The target is a YCII-related domain-containing protein from Actinomycetes.

Target sequence: MKYMLLIHPAPDADPNDFGCTPADWMAFDKAVHEAGIFASGESLQDLVTATTVRVSQTGERTITDGPFAETRELLGGYYVIDVPDLDVALDWAARCPGSRGGGGVEVRPVADYPQG

Starting minibinder sequence: SAQRLLDRIFRDVARREAKGIDRPQMSNWFFFALGAFYLKYRAEHPGASDEEVEAAMRAMGRKIVREWREALAQ

Folding the sequences together gives this model.
């Protein structure tokens, strides 16, 4: 089953100590690939240079820079992993450096069901 | 928006500082670290101009890429 790991920056992080290092990120990426579970991973830049379009009931178009939700939360990037179940996906999410230092890794299922 | 500012800084800093580094894993480190810095900087400097915020973020972005490059060299 495929699960998306969504990486969220810590709003309270010390700029001199993010709770993780570049080496931690390199080790995590290596572990995901060596385990054979890597399906895909992109930075936010690859996901979206987002522009939001809204159309009113009268057909007037409004175009704004950014994603649909104007939130204070940022997205740093993502992985898609192919693992047996949610418990395994949560174990990998806990290993992700982005789950430390006040940040978080959001886990969402992406798997297609065999029966349509 | 804050996300577009992060994207622009990454593109500019990566082009100048990260030649030969094109792995998504550096992008994940970069956006995690710079995003955290942005959120904290804004909270601690509510009166800062957009120019001051951008200058601080670019300096931090260069540091973030240097740390990645140093880790690669080991």
């Amino acid at each position: 089953m495929k699960y998306m790991l969504l990486i969220h920056p810590a709003p309270d992080a010390d700029p001199n100590d993010f709770g993780c290092t570049p080496a931690d990120w390199m080790a995590f990426d290596k572990a995901v690939h060596e385990a054979g579970i890597f399906a895909s991973g992109e930075s936010l830049q690859d996901l979206v240079t987002a522009t939001t379009v809204r159309v009113s009931q009268t057909g007037e178009r409004t175009i704004t820079d950014g994603p649909f939700a104007e939130t204070r939360e940022l997205l740093g990037g993502y992985y898609v992993i192919d693992v047996p179940d949610l418990d395994v996906a949560l174990d990998w999410a806990a290993r992700c450096p982005g789950s430390r230092g006040g940040g978080g890794v959001e886990v969402r299922p992406v798997a297609d069901y065999p029966q349509g | 928006s804050a996300q577009r500012l992060l994207d622009r800084i990454f593109r500019d800093v990566a082009r100048r500082e990260a030649k030969g580094i094109d792995r998504p894993q550096m992008s994940n480190w970069f956006f995690f670290a710079l995003g955290a810095f942005y959120l904290k900087y804004r909270a601690e400097h509510p009166g800062a101009s957009d120019e001051e915020v951008e200058a601080a973020m670019r300096a931090m972005g260069r540091k973030i890429v240097r740390e990645w490059r140093e880790a690669l060299a080991q």

All structures here are predicted, and every verdict on binding is computed from them rather than measured.

What does P24R+K40R do to the binder, whose P24 has no regular partner and whose K40 rests against target A13, D14 and P15?

Result: The variant scores far above the start and becomes the incumbent, the design that receives the next edits. R24 forms a salt bridge with target D29, and R40 hydrogen-bonds to the backbone of target A13. Either arginine could explain the gain.

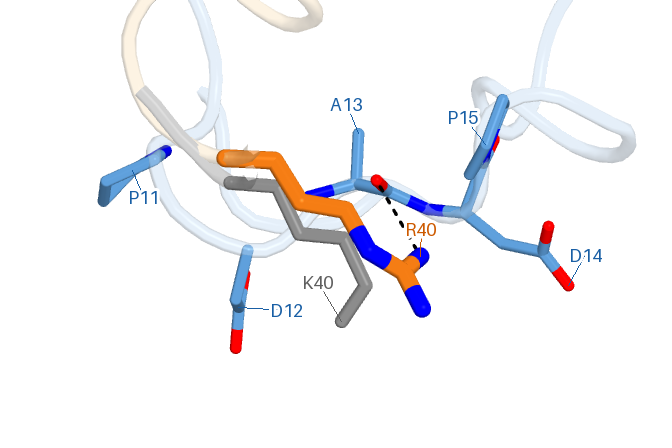
K40R beside target P11 to P15, with the old side chain gray, the new one orange and target residues blue. In every panel, a dashed line is a polar contact in that particular model; the discussion ignores those that don't recur across predictions.

How does W29H+F32M fare, given that binder W29 touches target F18, T21, P22 and W25, and binder F32 meets target I7, H8, P9, C20, W25 and G98?

Result: It falls far below the incumbent in score, with no reliable binding arrangement. Smaller side chains may leave this largely hydrophobic surface underfilled.

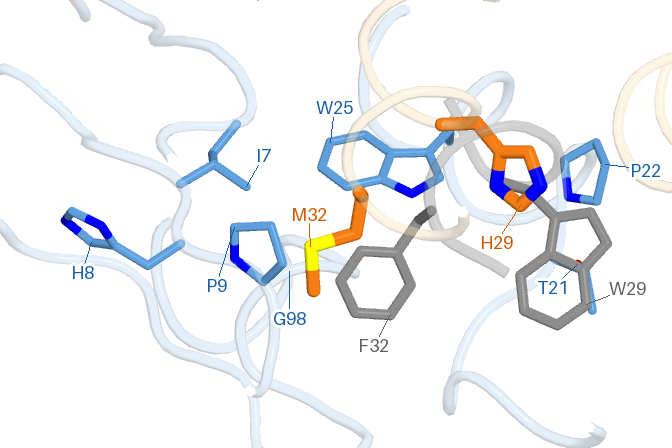
W29H+F32M with target I7, H8, P9, P22 and W25.

Binder A33 touches target F18, and binder L39 lies against target P9, P11 and L74. What follows from A33K+L39D?

Result: The pair underperforms in silico. K33 keeps the F18 contact and hydrogen-bonds to the backbone of target P15, but D39 only grazes target P11. Lost nonpolar packing may outweigh the new bond.

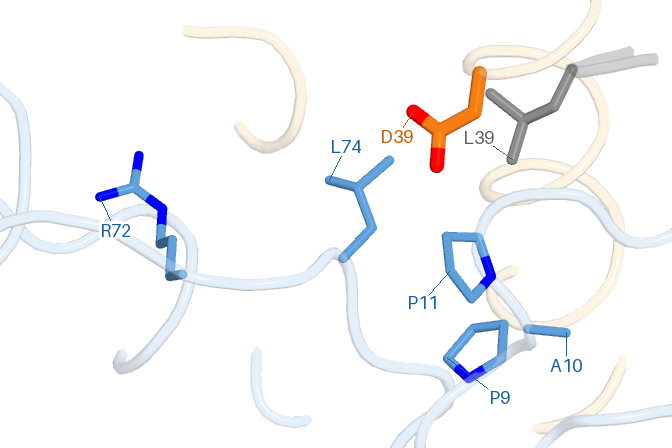
L39D near target P9, P11 and L74.

What happens with Q25H+F31W, where binder Q25 contacts target D29 and binder F31 sits against target G76?

Result: These edits are predicted to be very damaging, and the binder cannot be placed with confidence. Tryptophan might be too bulky so near the target backbone, though H25 could also be responsible.

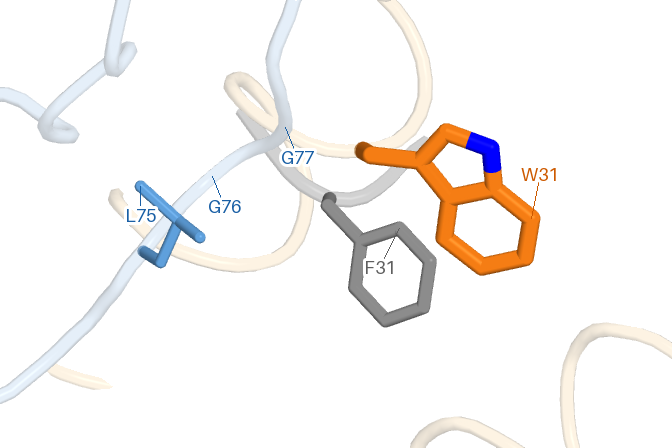
F31W, laid onto the incumbent's pose, beside target L75, G76 and G77.

How does Q25M+N28Q compare, with binder Q25 starting beside target D29 and binder N28 against target I7 and W25?

Result: It scores far below the incumbent and yields no dependable complex. The longer amide at position 28 may fit poorly, but its effect cannot be separated from that of M25.

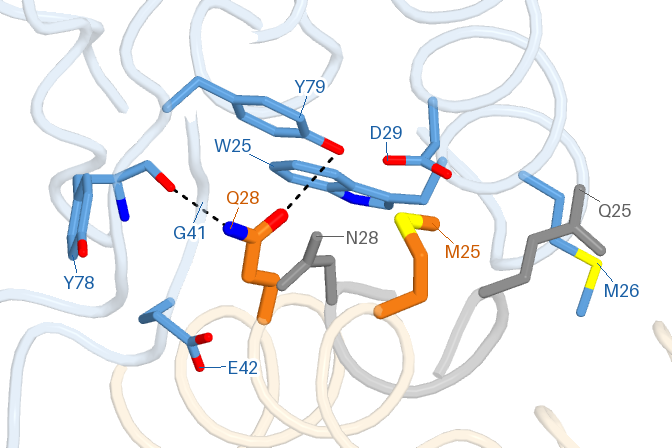
Q25M+N28Q with target W25, M26, D29 and Y78.

Binder F32 sits among target I7, H8, P9, C20, W25 and G98, while binder A36 touches target F18. What does F32Y+A36S change?

Result: The variant outperforms the incumbent in silico and replaces it. Y32 retains the ring contacts and hydrogen-bonds to the backbone of target G101 and G103. S36 stays against F18 and bonds to the backbone of target A10. Each added hydroxyl seems to find a polar partner without sacrificing packing, and either may drive the gain.

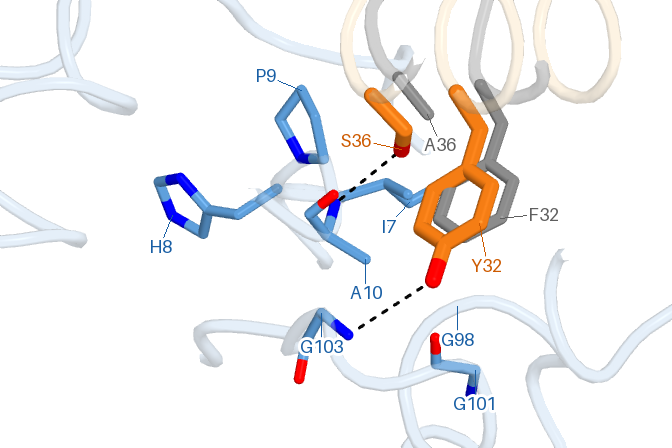
F32Y+A36S with target P9, A10, G98, G101 and G103.

What about A2M+R11N in the binder's first helix, where A2 contacts target L74 and R11 brushes target Q45?

Result: The edits are predicted to be tolerated, with about the same score, and the incumbent stays. M2 only skims L74, and N11 has no lasting partner, suggesting that both positions are peripheral.

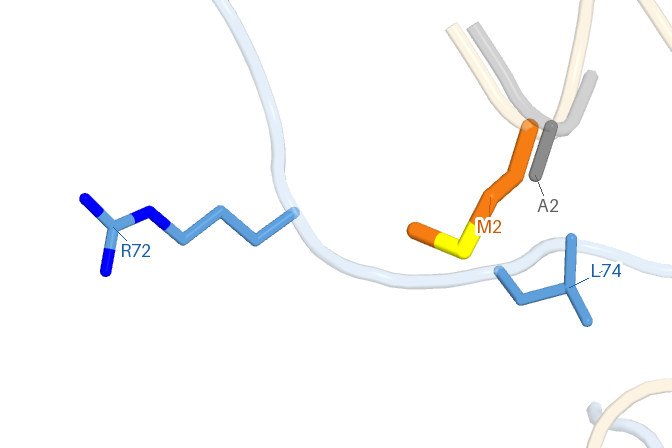
A2M near target R72 and L74.

Binder R24 pairs with target D29 and touches target G41, while binder W29 covers target F18, C20, T21, P22 and W25. How does R24E+W29V do?

Result: Binding is predicted to diminish sharply, and no trustworthy placement emerges. Glutamate would probably repel D29, and valine offers far less surface than tryptophan.

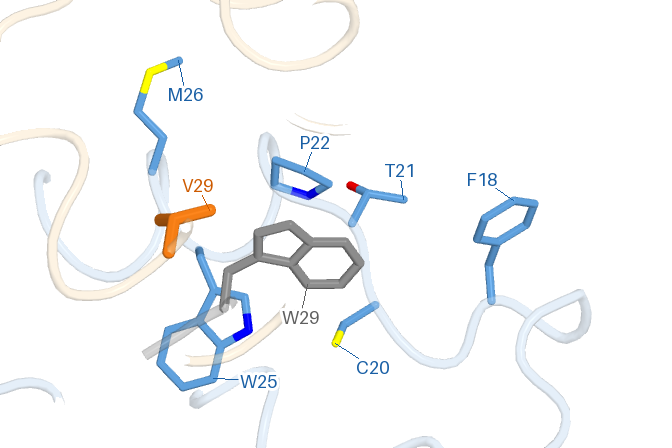
W29V with target F18, C20, P22 and W25.

What comes of Q25V+Y32F, when binder Q25 touches target D29 and binder Y32 combines its ring contacts with backbone bonds to target G101 and G103?

Result: The variant scores below the incumbent. V25 contacts target W25, M26 and D29, while F32 keeps most of the ring contacts but loses the hydrogen bonds. This fits a useful role for the tyrosine hydroxyl, although V25 may share the cost.

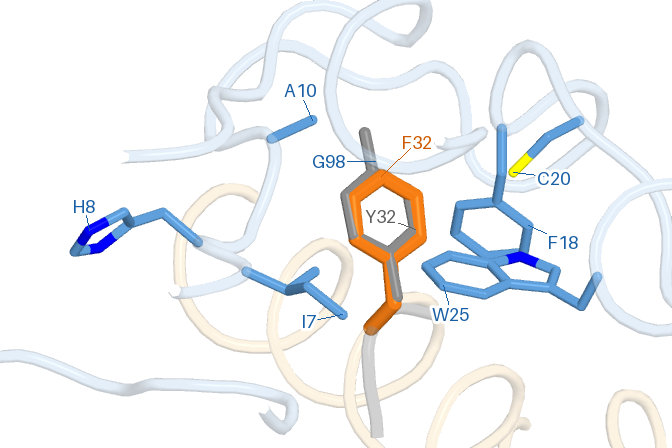
Y32F among target I7, H8, C20, W25 and G98.

Binder Y38 leans on target L74, and binder M60 just reaches target P15. Where does Y38H+M60L rank?

Result: It underperforms heavily in silico, leaving the binding geometry uncertain. The modest original contacts do not explain so large a drop.

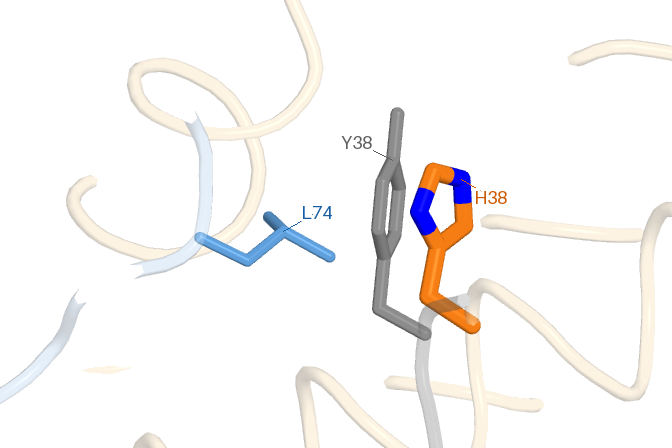
Y38H beside target L74.

What is the effect of L39H+W68T, with binder L39 initially against target P11 and L74, and binder W68 against target P22 and M26?

Result: A large loss of binding is predicted, with no convincing complex. Both edits put more polar side chains where nonpolar ones met the target, so either could weaken the packing.

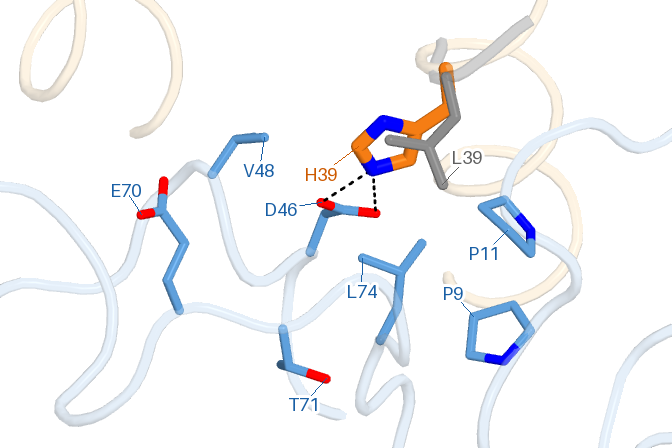
L39H near target P9, P11 and L74.

Binder A2 touches target L74, and binder S36 bonds to the backbone of target A10 beside target F18. How does A2R+S36D perform?

Result: Its score lands far below the incumbent's, and the binder's position is unresolved. Aspartate normally cannot donate a hydrogen bond as serine does, which may matter here, though R2 could contribute.

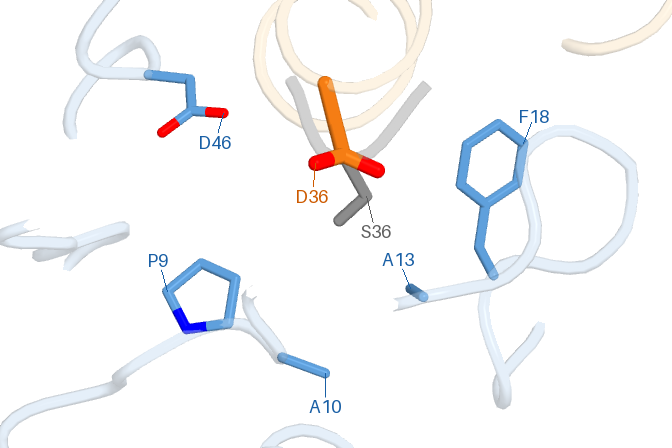
S36D with target P9, A10, A13 and F18.

What does R4T+K63R bring, when binder R4 has no consistent contact in the incumbent and binder K63 only grazes target P15 and N16?

Result: The pair is predicted to be advantageous, giving a new incumbent. T4 makes no regular contact, but R63 hydrogen-bonds to target N16 and the backbone of target P15. Binder L39 also gains contact with target P9, and binder M60 with target F18, while binder F31 loses target L44. Arginine's longer reach is a plausible cause, but neither edit is tested alone.

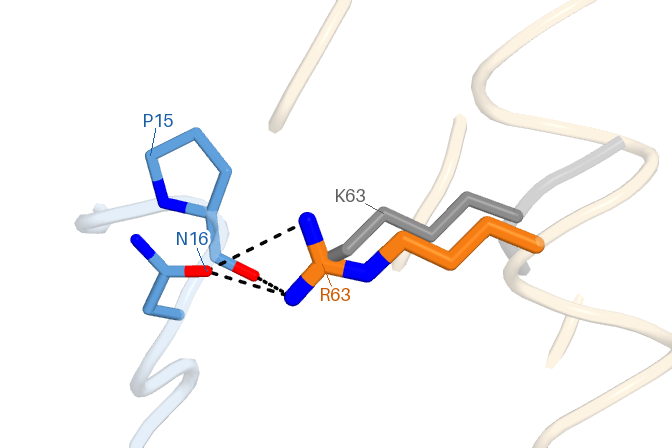
K63R beside target P15 and N16.

Binder S1 brushes target E73, while binder R40 bonds to the backbone of target D12 and A13 and rests on target P15. What happens with S1H+R40I?

Result: The variant scores far below the incumbent and lacks a credible bound arrangement. Isoleucine's side chain cannot hydrogen-bond to this target loop, which seems a likelier cause than the terminal edit.

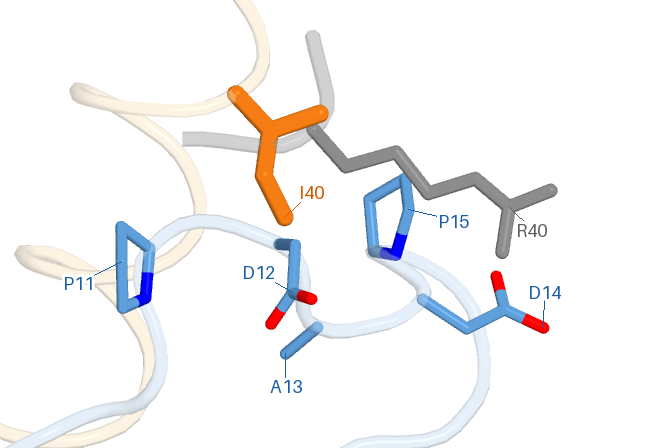
R40I with target D12, A13, D14 and P15.

How does T4E+W29E fare, given that binder T4 has no settled partner and binder W29 spans target F18, C20, T21, P22 and W25?

Result: It is predicted to be severely damaging, with no well-defined complex. A charged glutamate is probably a poor substitute for a broad ring on this mostly nonpolar patch.

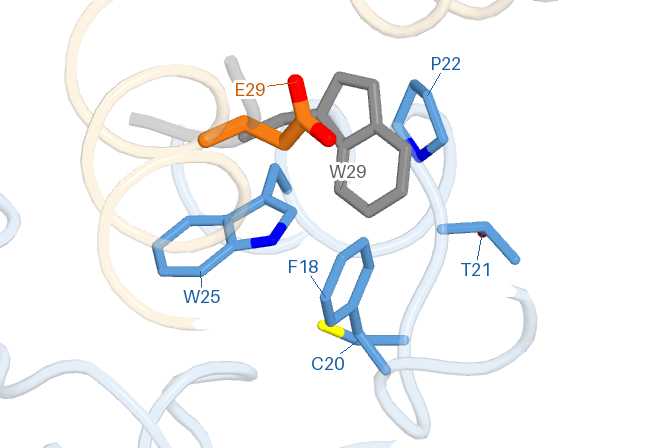
W29E with target F18, C20, P22 and W25.

Binder D7 makes no persistent contact, and binder F31 lies against target G76. What does D7L+F31Y do?

Result: It scores about level with the incumbent and is not carried forward. L7 reaches target L44, Q45 and V48, and Y31 touches target L44 and G76, while binder R24 loses target F38. Extra contacts need not mean better predicted binding.

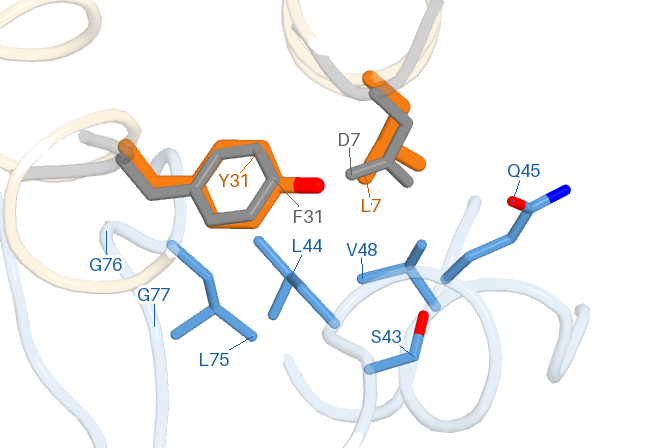
D7L+F31Y with target L44, Q45, V48 and G76.

What follows from S36D+F37Y, where binder S36 bonds to the backbone of target A10 and binder F37 touches target P15?

Result: In silico, the variant underperforms by a wide margin. D36 touches target P11 and F18 but loses the A10 bond and sits near the like charge of target D12. Y37 has no stable contact, and binder L39, R40 and M60 lose some packing. Both variants containing S36D fare poorly, suggesting that an acid is unsuitable here, though neither isolates it.

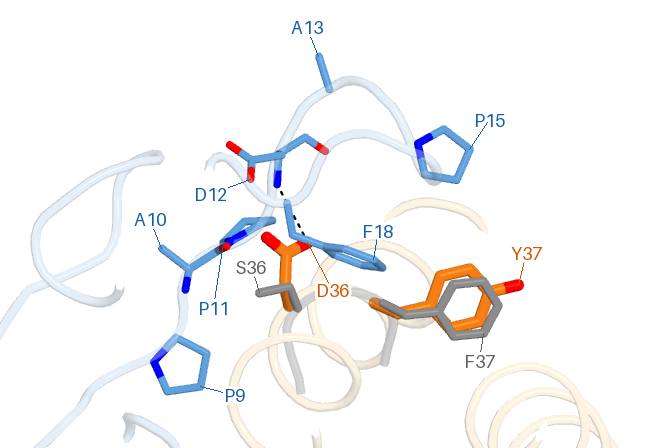
S36D+F37Y with target A10, P11, D12, P15 and F18.

Binder Q3 and L6 both touch target L75, and Q3 also bonds to the backbone of target G76. How does Q3H+L6E compare?

Result: The edits are predicted to diminish binding greatly, and no reliable orientation is found. Histidine may miss the backbone bond, and glutamate would put charge against a leucine.

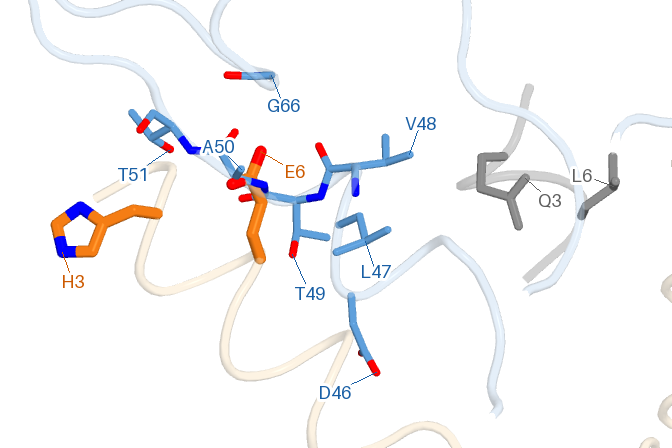
Q3H+L6E, laid onto the incumbent's pose, with target D46 to T51 and G66.

What about T4R+W29F, with binder T4 lacking a regular partner and binder W29 covering target F18, C20, T21, P22 and W25?

Result: The variant scores below the incumbent. R4 forms a salt bridge with target D65, but F29 reaches only target P22 and W25. Binder W68 gains target W25, while binder M60 loses target F18. The smaller ring seems to replace only part of tryptophan's packing, although R4 may also play a part.

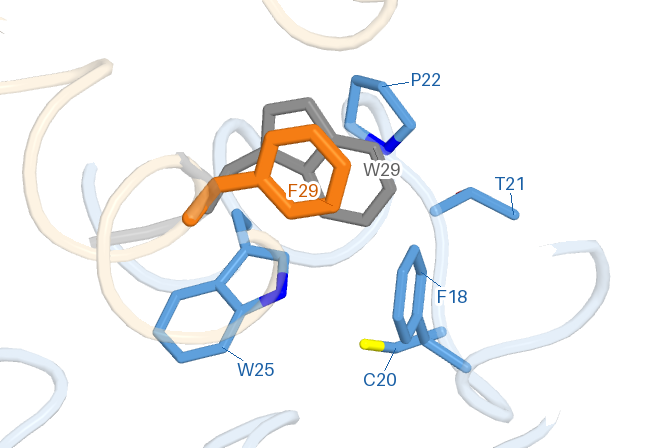
W29F with target F18, C20, T21, P22 and W25.

The best design overall carries R4T+P24R+F32Y+A36S+K40R+K63R. It scores far above the start, and its interface is predicted with confidence.

Final sequence: SAQTLLDRIFRDVARREAKGIDRRQMSNWFFYALGSFYLRYRAEHPGASDEEVEAAMRAMGRRIVREWREALAQ

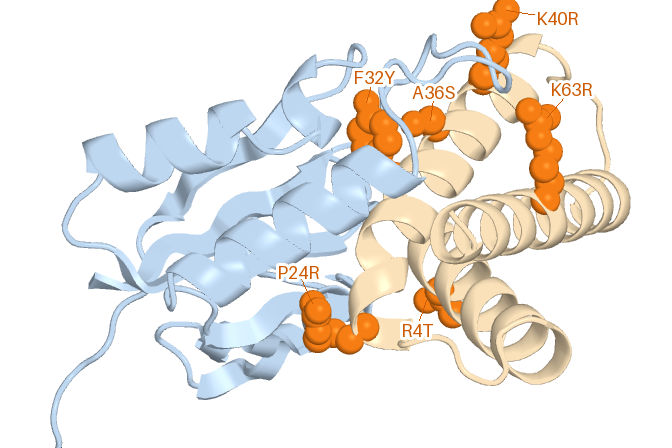
The whole final complex, with the target pale blue, the binder pale orange and side chains that differ from the start as orange spheres.

The predictions favor a binder whose second helix presents large aromatic side chains: tryptophan at 29 across target F18, P22 and W25, and tyrosine at 32 beside target I7 to P9. The tyrosine's backbone bonds are less certain than its packing, since they do not persist in the final model. Nonpolar binder residues L6, F31, F37, L39 and W68 surround this core, while the amides of binder Q3 and N28 bond to the backbone of target G76 and Y78, respectively.

The favored polar positions are arginine at 24 facing target D29, a small hydroxyl at 36 for target A10, and arginines at 40 and 63 along the target loop from D12 to N16. Since edits come in pairs, each preference remains an inference. The predictions argue against shrinking binder W29 or W68, placing acids at binder positions 6, 24, 29, 36 or 39, and giving up the hydrogen bonds of binder R40.